Shaping a minibinder for a TnsA endonuclease-like protein

How can a small protein grip a surface that mixes greasy rings with charged side chains and exposed backbone? Nonpolar groups need a close fit, while polar groups need partners to replace the water they lose. That is the problem posed by this site on a TnsA endonuclease-like protein from Pseudomonas. All structures and outcomes here are computed predictions, and none has been measured in an assay.

The target sequence is: MDLSLNTRSLHPGYTLGPARPVVCGRHGKLVTFFASQKNDAPVGCESLLEADYCLFLEYLPSVISYRAQPFTVYFRDPALRYTPDFIATLDDGREVLYEIKSNSSGRDPRWQQRRARLEELLGINGLSFEYVEEHQFRHPILLNNLRILHHFGFNGSPSSPPSIVRLLLQQPDQHATIGELIRLGARQEDVTFALFHQFLRCNLQCPLDLRSKVWAD

The starting binder, of 71 residues, is: LEEAIREVLRISHENLKDIKFSVFRILGYKIRALMVIKRDKRTGKRKLVVLMKITDRRGRSQVEAYTIPLD

A model of the two together, with the target as the first chain:
Amino acid sequence: MDLSLNTRSLHPGYTLGPARPVVCGRHGKLVTFFASQKNDAPVGCESLLEADYCLFLEYLPSVISYRAQPFTVYFRDPALRYTPDFIATLDDGREVLYEIKSNSSGRDPRWQQRRARLEELLGINGLSFEYVEEHQFRHPILLNNLRILHHFGFNGSPSSPPSIVRLLLQQPDQHATIGELIRLGARQEDVTFALFHQFLRCNLQCPLDLRSKVWAD
Amino acid sequence: LEEAIREVLRISHENLKDIKFSVFRILGYKIRALMVIKRDKRTGKRKLVVLMKITDRRGRSQVEAYTIPLD
């Protein structure tokens, strides 16, 4: 009864090869690096679109780790090769391949045909795949808030969130503004660290400032 | 709870270089942990900081941080 489940991952119709090399030339690709705490190393990105997606992968508590351009998948039948933009390890143990497309590239019929083939081949071979378009994550207010939290919170103390939560829980209705927390002695970098990693909560649909309300779950 | 925290700390210390963020499901708790190695500015000695968001079976959460000396 269970033998099919035990063999589904043992004989894939694919192999893995090295990632595509980063191409540098006289008009070379823009290569930027995203500062990642989850990976304890910079993540090289081939575009600003990919760097913005790194910000979400870094922010989401369900994402344990991720790599950009991790490898090339070589399918044998039909012969096809594919380098995903990212692989992420999730908190439930799954590994998911991501393809990120701008809105214009996503509308290209040739891409839509290739996407359908990739989804089929990856699915038959038991590889989890998610296709993400720019409009699904590139929300100006939310993205800018995350950039602020990531930038200012990057060097925050990982020891600080429990004391900030205790301070918050002593306030009326167990809410305080960012400004109030700072006046009560919290460092800005520690508050932003705790917000970015979701040890504290705030409304990210409105532009963040010192009046933004903060709470704990 | 104390037993679950101790087990997470033990695993974090034993798997130091292979763990940065992790989720543990132990004794009915979900513990989302962030693990960071810090160097003491005065002594130069390293420590492991384990920051946890601990959620019980009722969905109630608390935030704890623990420090393990490495040197």

Each trial makes its swaps in the best design so far and is compared with it. Swaps always name binder positions.

Trial 1 makes V23N and R32K. Binder Val23 rests against target Asp91, while binder Arg32 lies on target Pro61 and Phe199 and hydrogen-bonds to the backbone of His197 and Gln198. Do these swaps sacrifice predicted binding strength?

Yes, a great deal, and no reliable pose emerges. Lysine keeps the charge but lacks arginine's flat, branched hydrogen-bonding group, which may matter, though Asn23 could also be responsible.

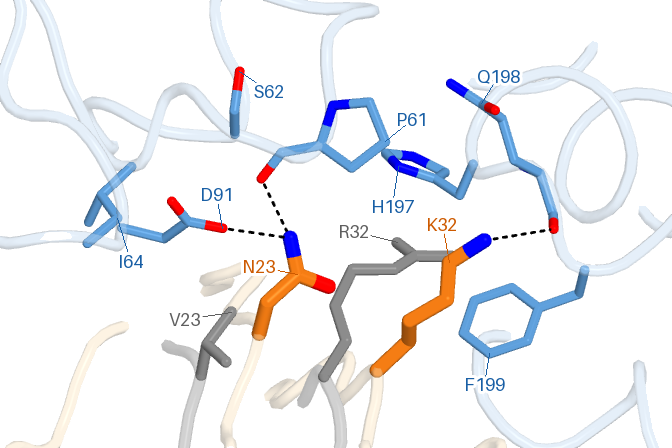
R32K and V23N near target Pro61, Asp91, His197 and Phe199, with old side chains gray, new ones orange and target residues blue. The close-ups each come from a single predicted structure, whose polar contacts are dashed; the text goes by what most predictions agree on, which may be fewer bonds.

Trial 2 makes V36F and A65L, where the binder's valine touches target Pro158 and its alanine touches Pro162. Can you say whether this raises predicted binding?

It doesn't; it lowers it sharply, leaving the binder without a dependable placement. Both side chains grow considerably, so crowding against the prolines is plausible.

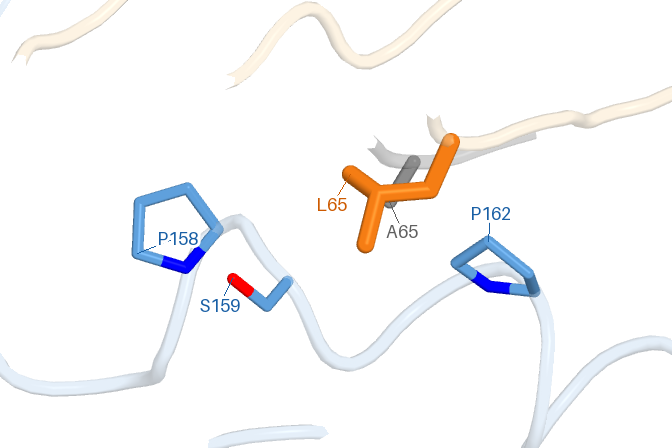
A65L beside target Pro158, Ser159 and Pro162.

Trial 3 makes R25N and K53F. Binder Arg25 hydrogen-bonds to the backbone of target Asp91. Binder Lys53 bonds to the target's Gln198 backbone, lies against Phe199 and forms a salt bridge with Asp217. Is a colleague right to expect poorer binding?

Yes, the prediction is far poorer, with no trustworthy pose. Phenylalanine can supply neither of lysine's polar interactions, and asparagine probably falls short of arginine's reach.

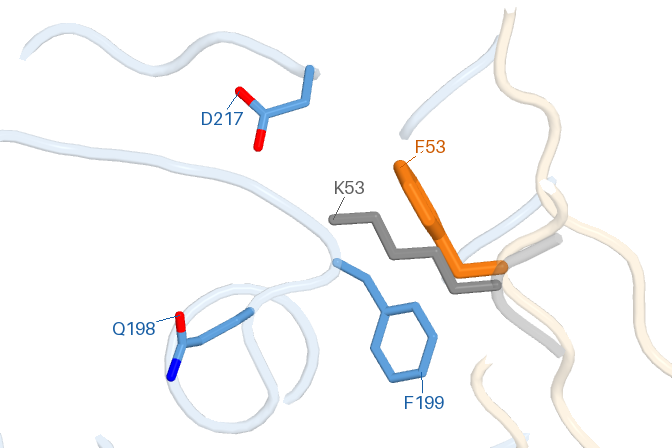
K53F beside target Gln198, Phe199 and Asp217.

Trial 4 makes S22I and V36I. Binder Ser22 grazes target Ile64, and binder Val36 sits on target Pro158. Would this be a stronger or a weaker candidate?

Weaker, the prediction suggests. Ile36 still meets Pro158, while Ile22 finds no lasting partner. The added bulk seems to buy nothing, although the contacts do not explain the loss.

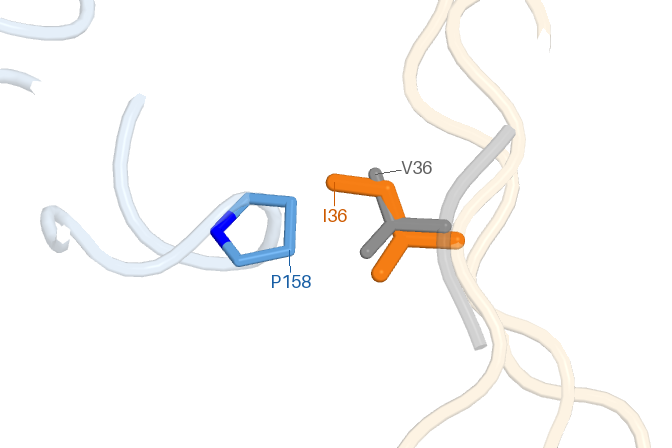
V36I beside target Pro158.

Trial 5 makes V23D and R32P, replacing the valine against target Asp91 and the arginine bonded to the backbone of target His197 and Gln198. Where does it belong: stronger binder, weaker binder or no change?

A much weaker binder in the prediction, with no settled pose. Aspartate would bring a like charge toward Asp91, and proline both removes arginine's bonds and tends to disrupt a strand. Either could suffice.

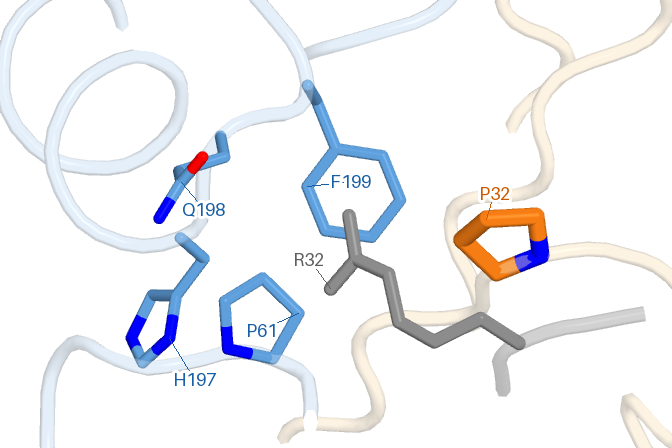
R32P overlaid on the earlier pose, near target Pro61, His197, Gln198 and Phe199.

Trial 6 makes R25N and R32Q, changing the binder arginines that reach the target backbone at Asp91 and at His197 and Gln198. Is the binder improved?

It appears not; predicted binding worsens greatly, and the pose becomes uncertain. Amides can donate hydrogen bonds, but these shorter, neutral ones may not span the gap.

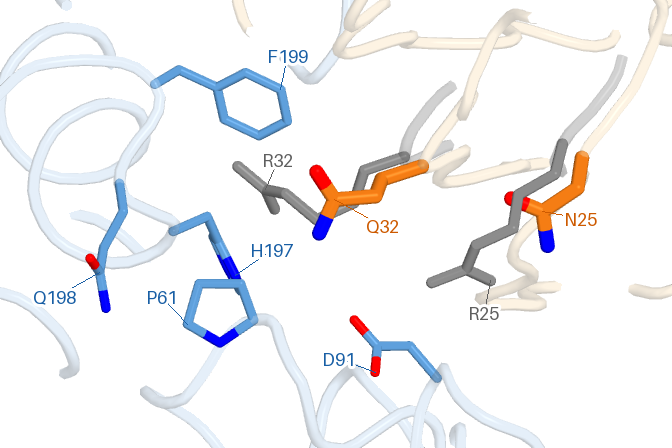
R32Q and R25N near target Pro61, Asp91, His197 and Gln198.

Trial 7 pairs R32Q, at the arginine lying over target Pro61 and Phe199, with L51K. Binder Leu51 nestles among target Pro158, Pro161, Pro162, Phe193 and Phe199. Does this sacrifice predicted strength?

Yes, severely, and no convincing complex forms. Burying a charge among those rings is probably costly, on top of any penalty for losing Arg32.

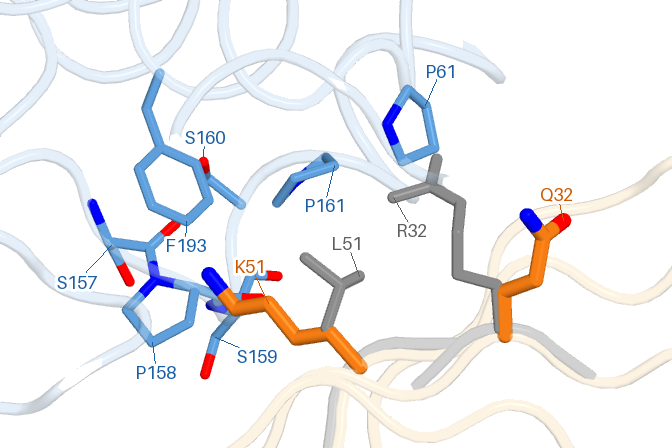
L51K and R32Q overlaid on the earlier pose, near target Pro61, Pro158, Pro161 and Phe193.

Trial 8 makes K38S and K53N. Binder Lys38 leans on target Pro158, and binder Lys53 links target Gln198, Phe199 and Asp217. Will shortening them raise predicted binding?

It won't; binding falls steeply, with no firm pose. A lysine offers a greasy stem as well as a charged tip, and these replacements likely give up the packing along with the salt bridge.

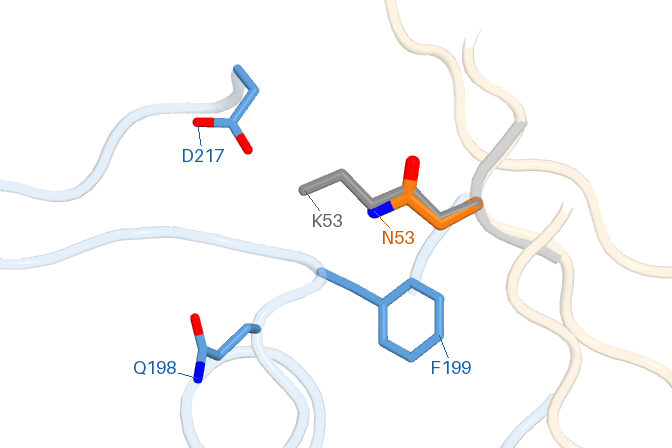
K53N overlaid on the earlier pose, near target Gln198, Phe199 and Asp217.

Trial 9 makes I19S and L27E. Neither the binder's strand isoleucine nor its loop leucine touches the target consistently. A colleague expects poorer binding; do you agree?

No, it is predicted to bind more strongly, and it becomes the best design so far. Ser19 brushes target Lys38 and Asp40, while Glu27 stays clear. Polar groups may suit these positions better, but such faint contacts hardly explain the gain.

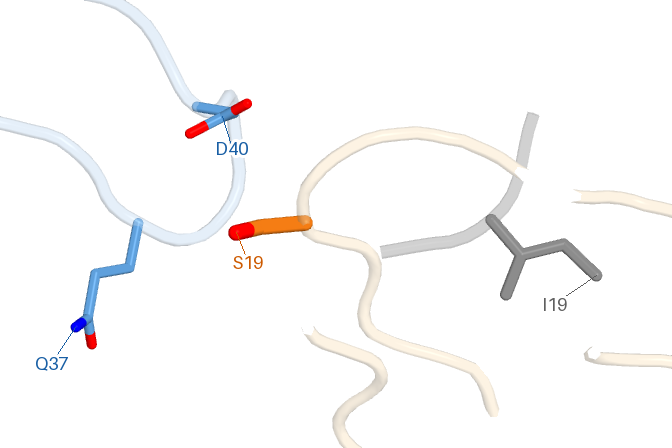
I19S near target Gln37 and Asp40, with the old binder overlaid on the new pose.

Trial 10, now carrying Ser19 and Glu27, makes R25N and A65V. The binder's arginine bonds to the backbone of target Asp91, and its alanine touches target Pro162. Is this candidate stronger or weaker?

Weaker, by the prediction. Asn25 loses hold of the target, while Val65 keeps Pro162 and adds Ser159. The missing hydrogen bond is a likely cost, though valine may also be a tight fit.

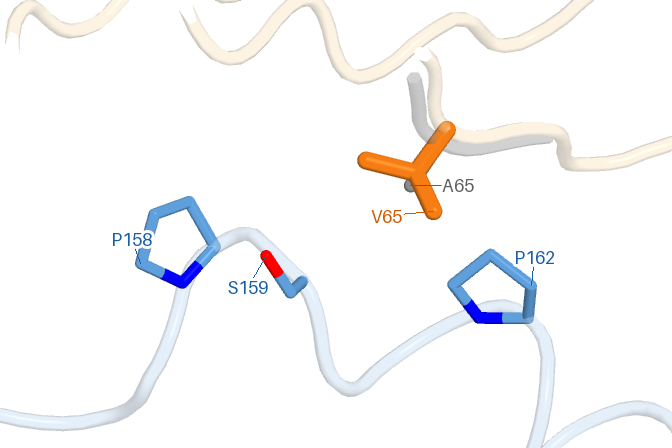
A65V beside target Pro158, Ser159 and Pro162.

Trial 11 makes S19A and L51I. Binder Ser19 skims target Lys38 and Asp40, and binder Leu51 fills the patch of prolines and phenylalanines. Would you sort this as stronger, weaker or unchanged?

Much weaker, as modelled. Ala19 loses contact, and Ile51 keeps target Pro158, Pro161 and Phe199 but misses Pro162 and Phe193. Binder Phe21 and Leu34 gain some packing, yet a salt bridge from binder Lys30 to target Asp91 disappears. Branching nearer the backbone may give isoleucine the wrong shape here.

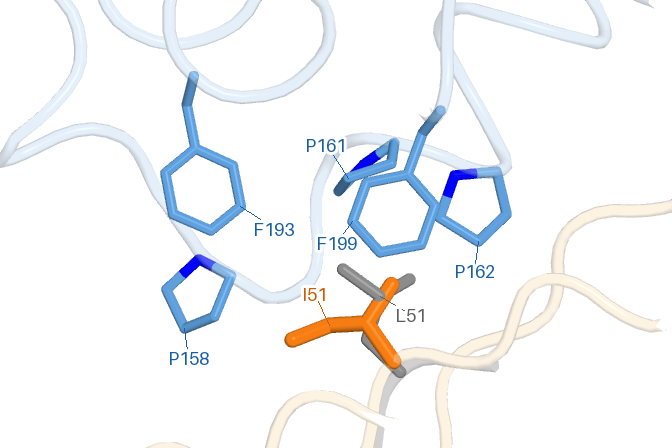
L51I among target Pro158, Pro161, Pro162, Phe193 and Phe199.

Trial 12 makes F21W and S22A. Binder Phe21 lies against target Lys38, Ile64 and His197, and binder Ser22 just reaches target Ile64. Do these swaps improve the binder?

It appears so; predicted binding rises, and both are carried forward. Trp21 keeps target Lys38 and His197 and trades Ile64 for Phe199, while Ala22 still grazes Ile64. Binder Lys53 loses some packing against target Asp217. The larger ring plausibly covers this aromatic region better, though its effect is not isolated.

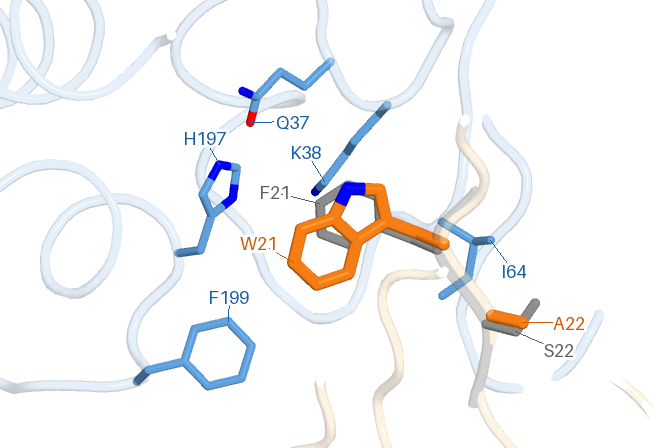
F21W and S22A near target Lys38, Ile64, His197 and Phe199.

Trial 13 makes K38E and V63I. Binder Lys38 touches target Pro158, and binder Val63 sits among target Pro161, Pro162, Val165 and Phe199. Is predicted strength sacrificed?

Yes, it is. Both new residues keep the same partners, so the contacts leave the loss unexplained. Reversed charge and extra bulk in a snug spot are both possibilities.

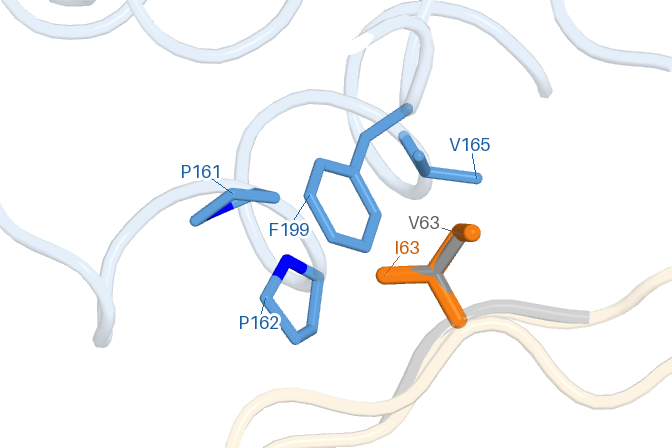
V63I among target Pro161, Pro162, Val165 and Phe199.

Trial 14 makes K20R and L34Y. Binder Lys20, initially against target Lys38 and Asp40, no longer has a steady partner, and binder Leu34 rests on target Phe193. Can you say whether predicted binding rises?

It does, and this becomes the best design so far. Arg20 has no steady partner either, but Tyr34 spans target Phe193 and Pro158. Aromatic rings pack well against proline, making tyrosine the likelier contributor.

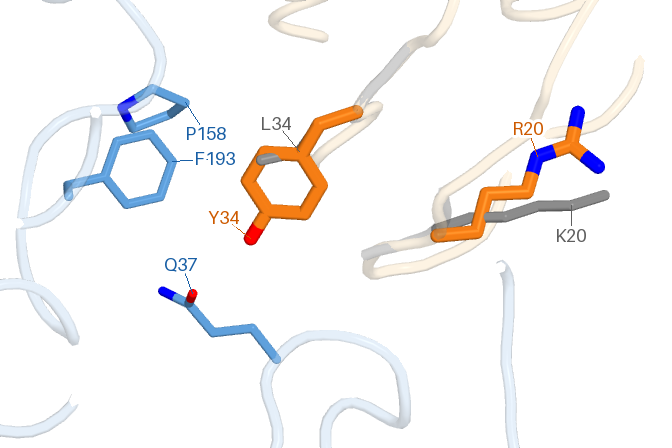
L34Y and K20R near target Gln37, Pro158 and Phe193.

Trial 15 makes A22S and S61T, at binder positions that only skim target Ile64 and Asp217 respectively. Is my colleague right to predict poorer binding?

No, predicted binding is comparable, and the swaps are not kept. Both contacts stay faint. Binder Ser19 and Tyr34 pick up target Gln37, and binder Ala65 picks up target Ser159, without evident benefit. These edge positions seem to tolerate small changes.

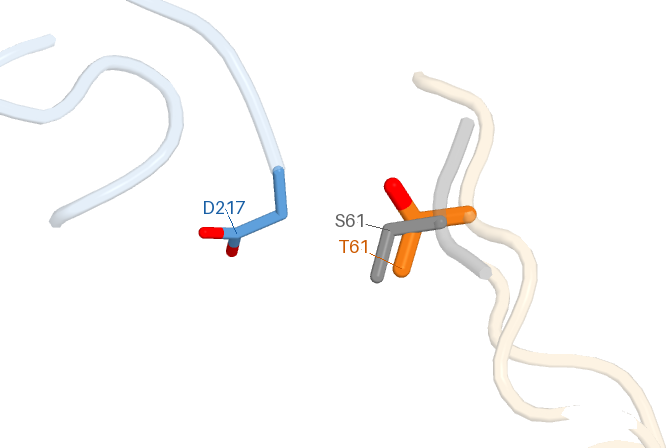
S61T beside target Asp217.

Trial 16 makes V23L and K30R. Binder Val23 now touches target Ile64 and Asp91, and binder Lys30 forms a salt bridge with that aspartate. Would this make a stronger or a weaker candidate?

Weaker, the calculation suggests. Arg30 preserves the bridge and binder Ala65 gains target Ser159, but Leu23 loses target Ile64. Valine's compact shape, well suited to strands, may fit better.

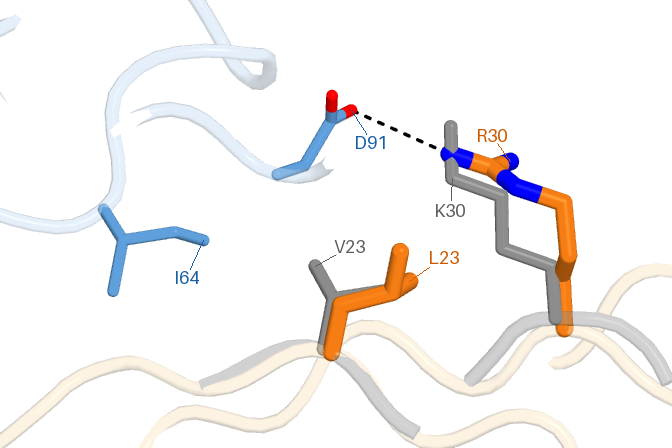
V23L and K30R near target Ile64 and Asp91.

Trial 17 makes W21D and L51I. Binder Trp21 covers target Lys38, His197 and Phe199, while binder Leu51 meets target Pro158, Pro161, Phe193 and Phe199. Which bin fits: stronger, weaker or no change?

Far weaker in the prediction, with no credible pose. Aspartate replaces a broad ring with a small charge, probably compounding the poor fit suspected for Ile51.

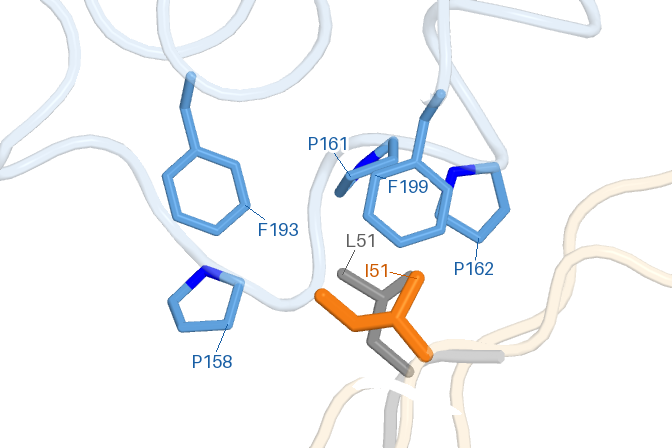
L51I among target Pro158, Pro161, Pro162, Phe193 and Phe199.

Trial 18 makes S19N and K38Y. Binder Ser19 lightly touches target Gln37 and Asp40, and binder Lys38 lies on target Pro158. Is the binder improved?

It appears not; predicted binding worsens. Asn19 brushes only Gln37, and Tyr38 keeps Pro158 without adding partners. The cause is unclear, though every variant replacing binder Lys38 has fared worse, perhaps through losing its charge.

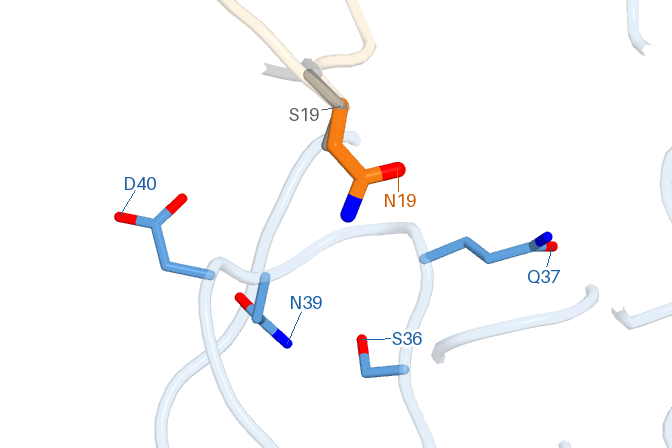
S19N near target Ser36, Gln37, Asn39 and Asp40.

The best design overall comes from trial 14 and carries I19S, K20R, F21W, S22A, L27E and L34Y. Its modelled interface is confident, and it is predicted to bind far better than the start.

Its sequence is: LEEAIREVLRISHENLKDSRWAVFRIEGYKIRAYMVIKRDKRTGKRKLVVLMKITDRRGRSQVEAYTIPLD

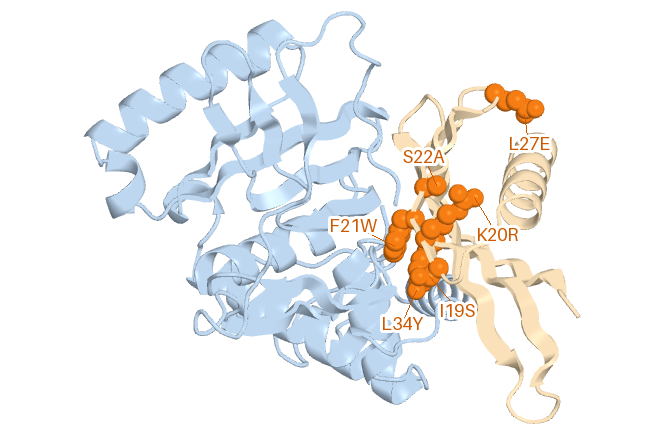
The whole final complex, with the target pale blue, the binder pale orange and side chains that differ from the start as orange spheres.

What does this target want? Since swaps came in pairs, single-position preferences remain inferences. The predictions favor closely fitted nonpolar side chains over the target's patch of Pro158, Pro161, Pro162, Phe193 and Phe199: binder Leu51 at the center, with Val36, Val49, Val63 and Ala65 around it. They favor aromatic rings alongside, with binder Trp21 against target His197 and Phe199, and binder Tyr34 across target Pro158 and Phe193.

At the rim they favor long, positive side chains. Binder Arg25 and Lys30 hold target Asp91, binder Arg32 bonds to the target's His197 backbone, binder Lys53 joins target Gln198 and Asp217, and binder Lys38 lies on target Pro158. Valine suits binder position 23, and small residues suit 19 and 22. The predictions argue against shortening the arginines and lysines, putting charge at 21 or 51, acid at 23, isoleucine at 51, or extra bulk at 36, 63 and 65.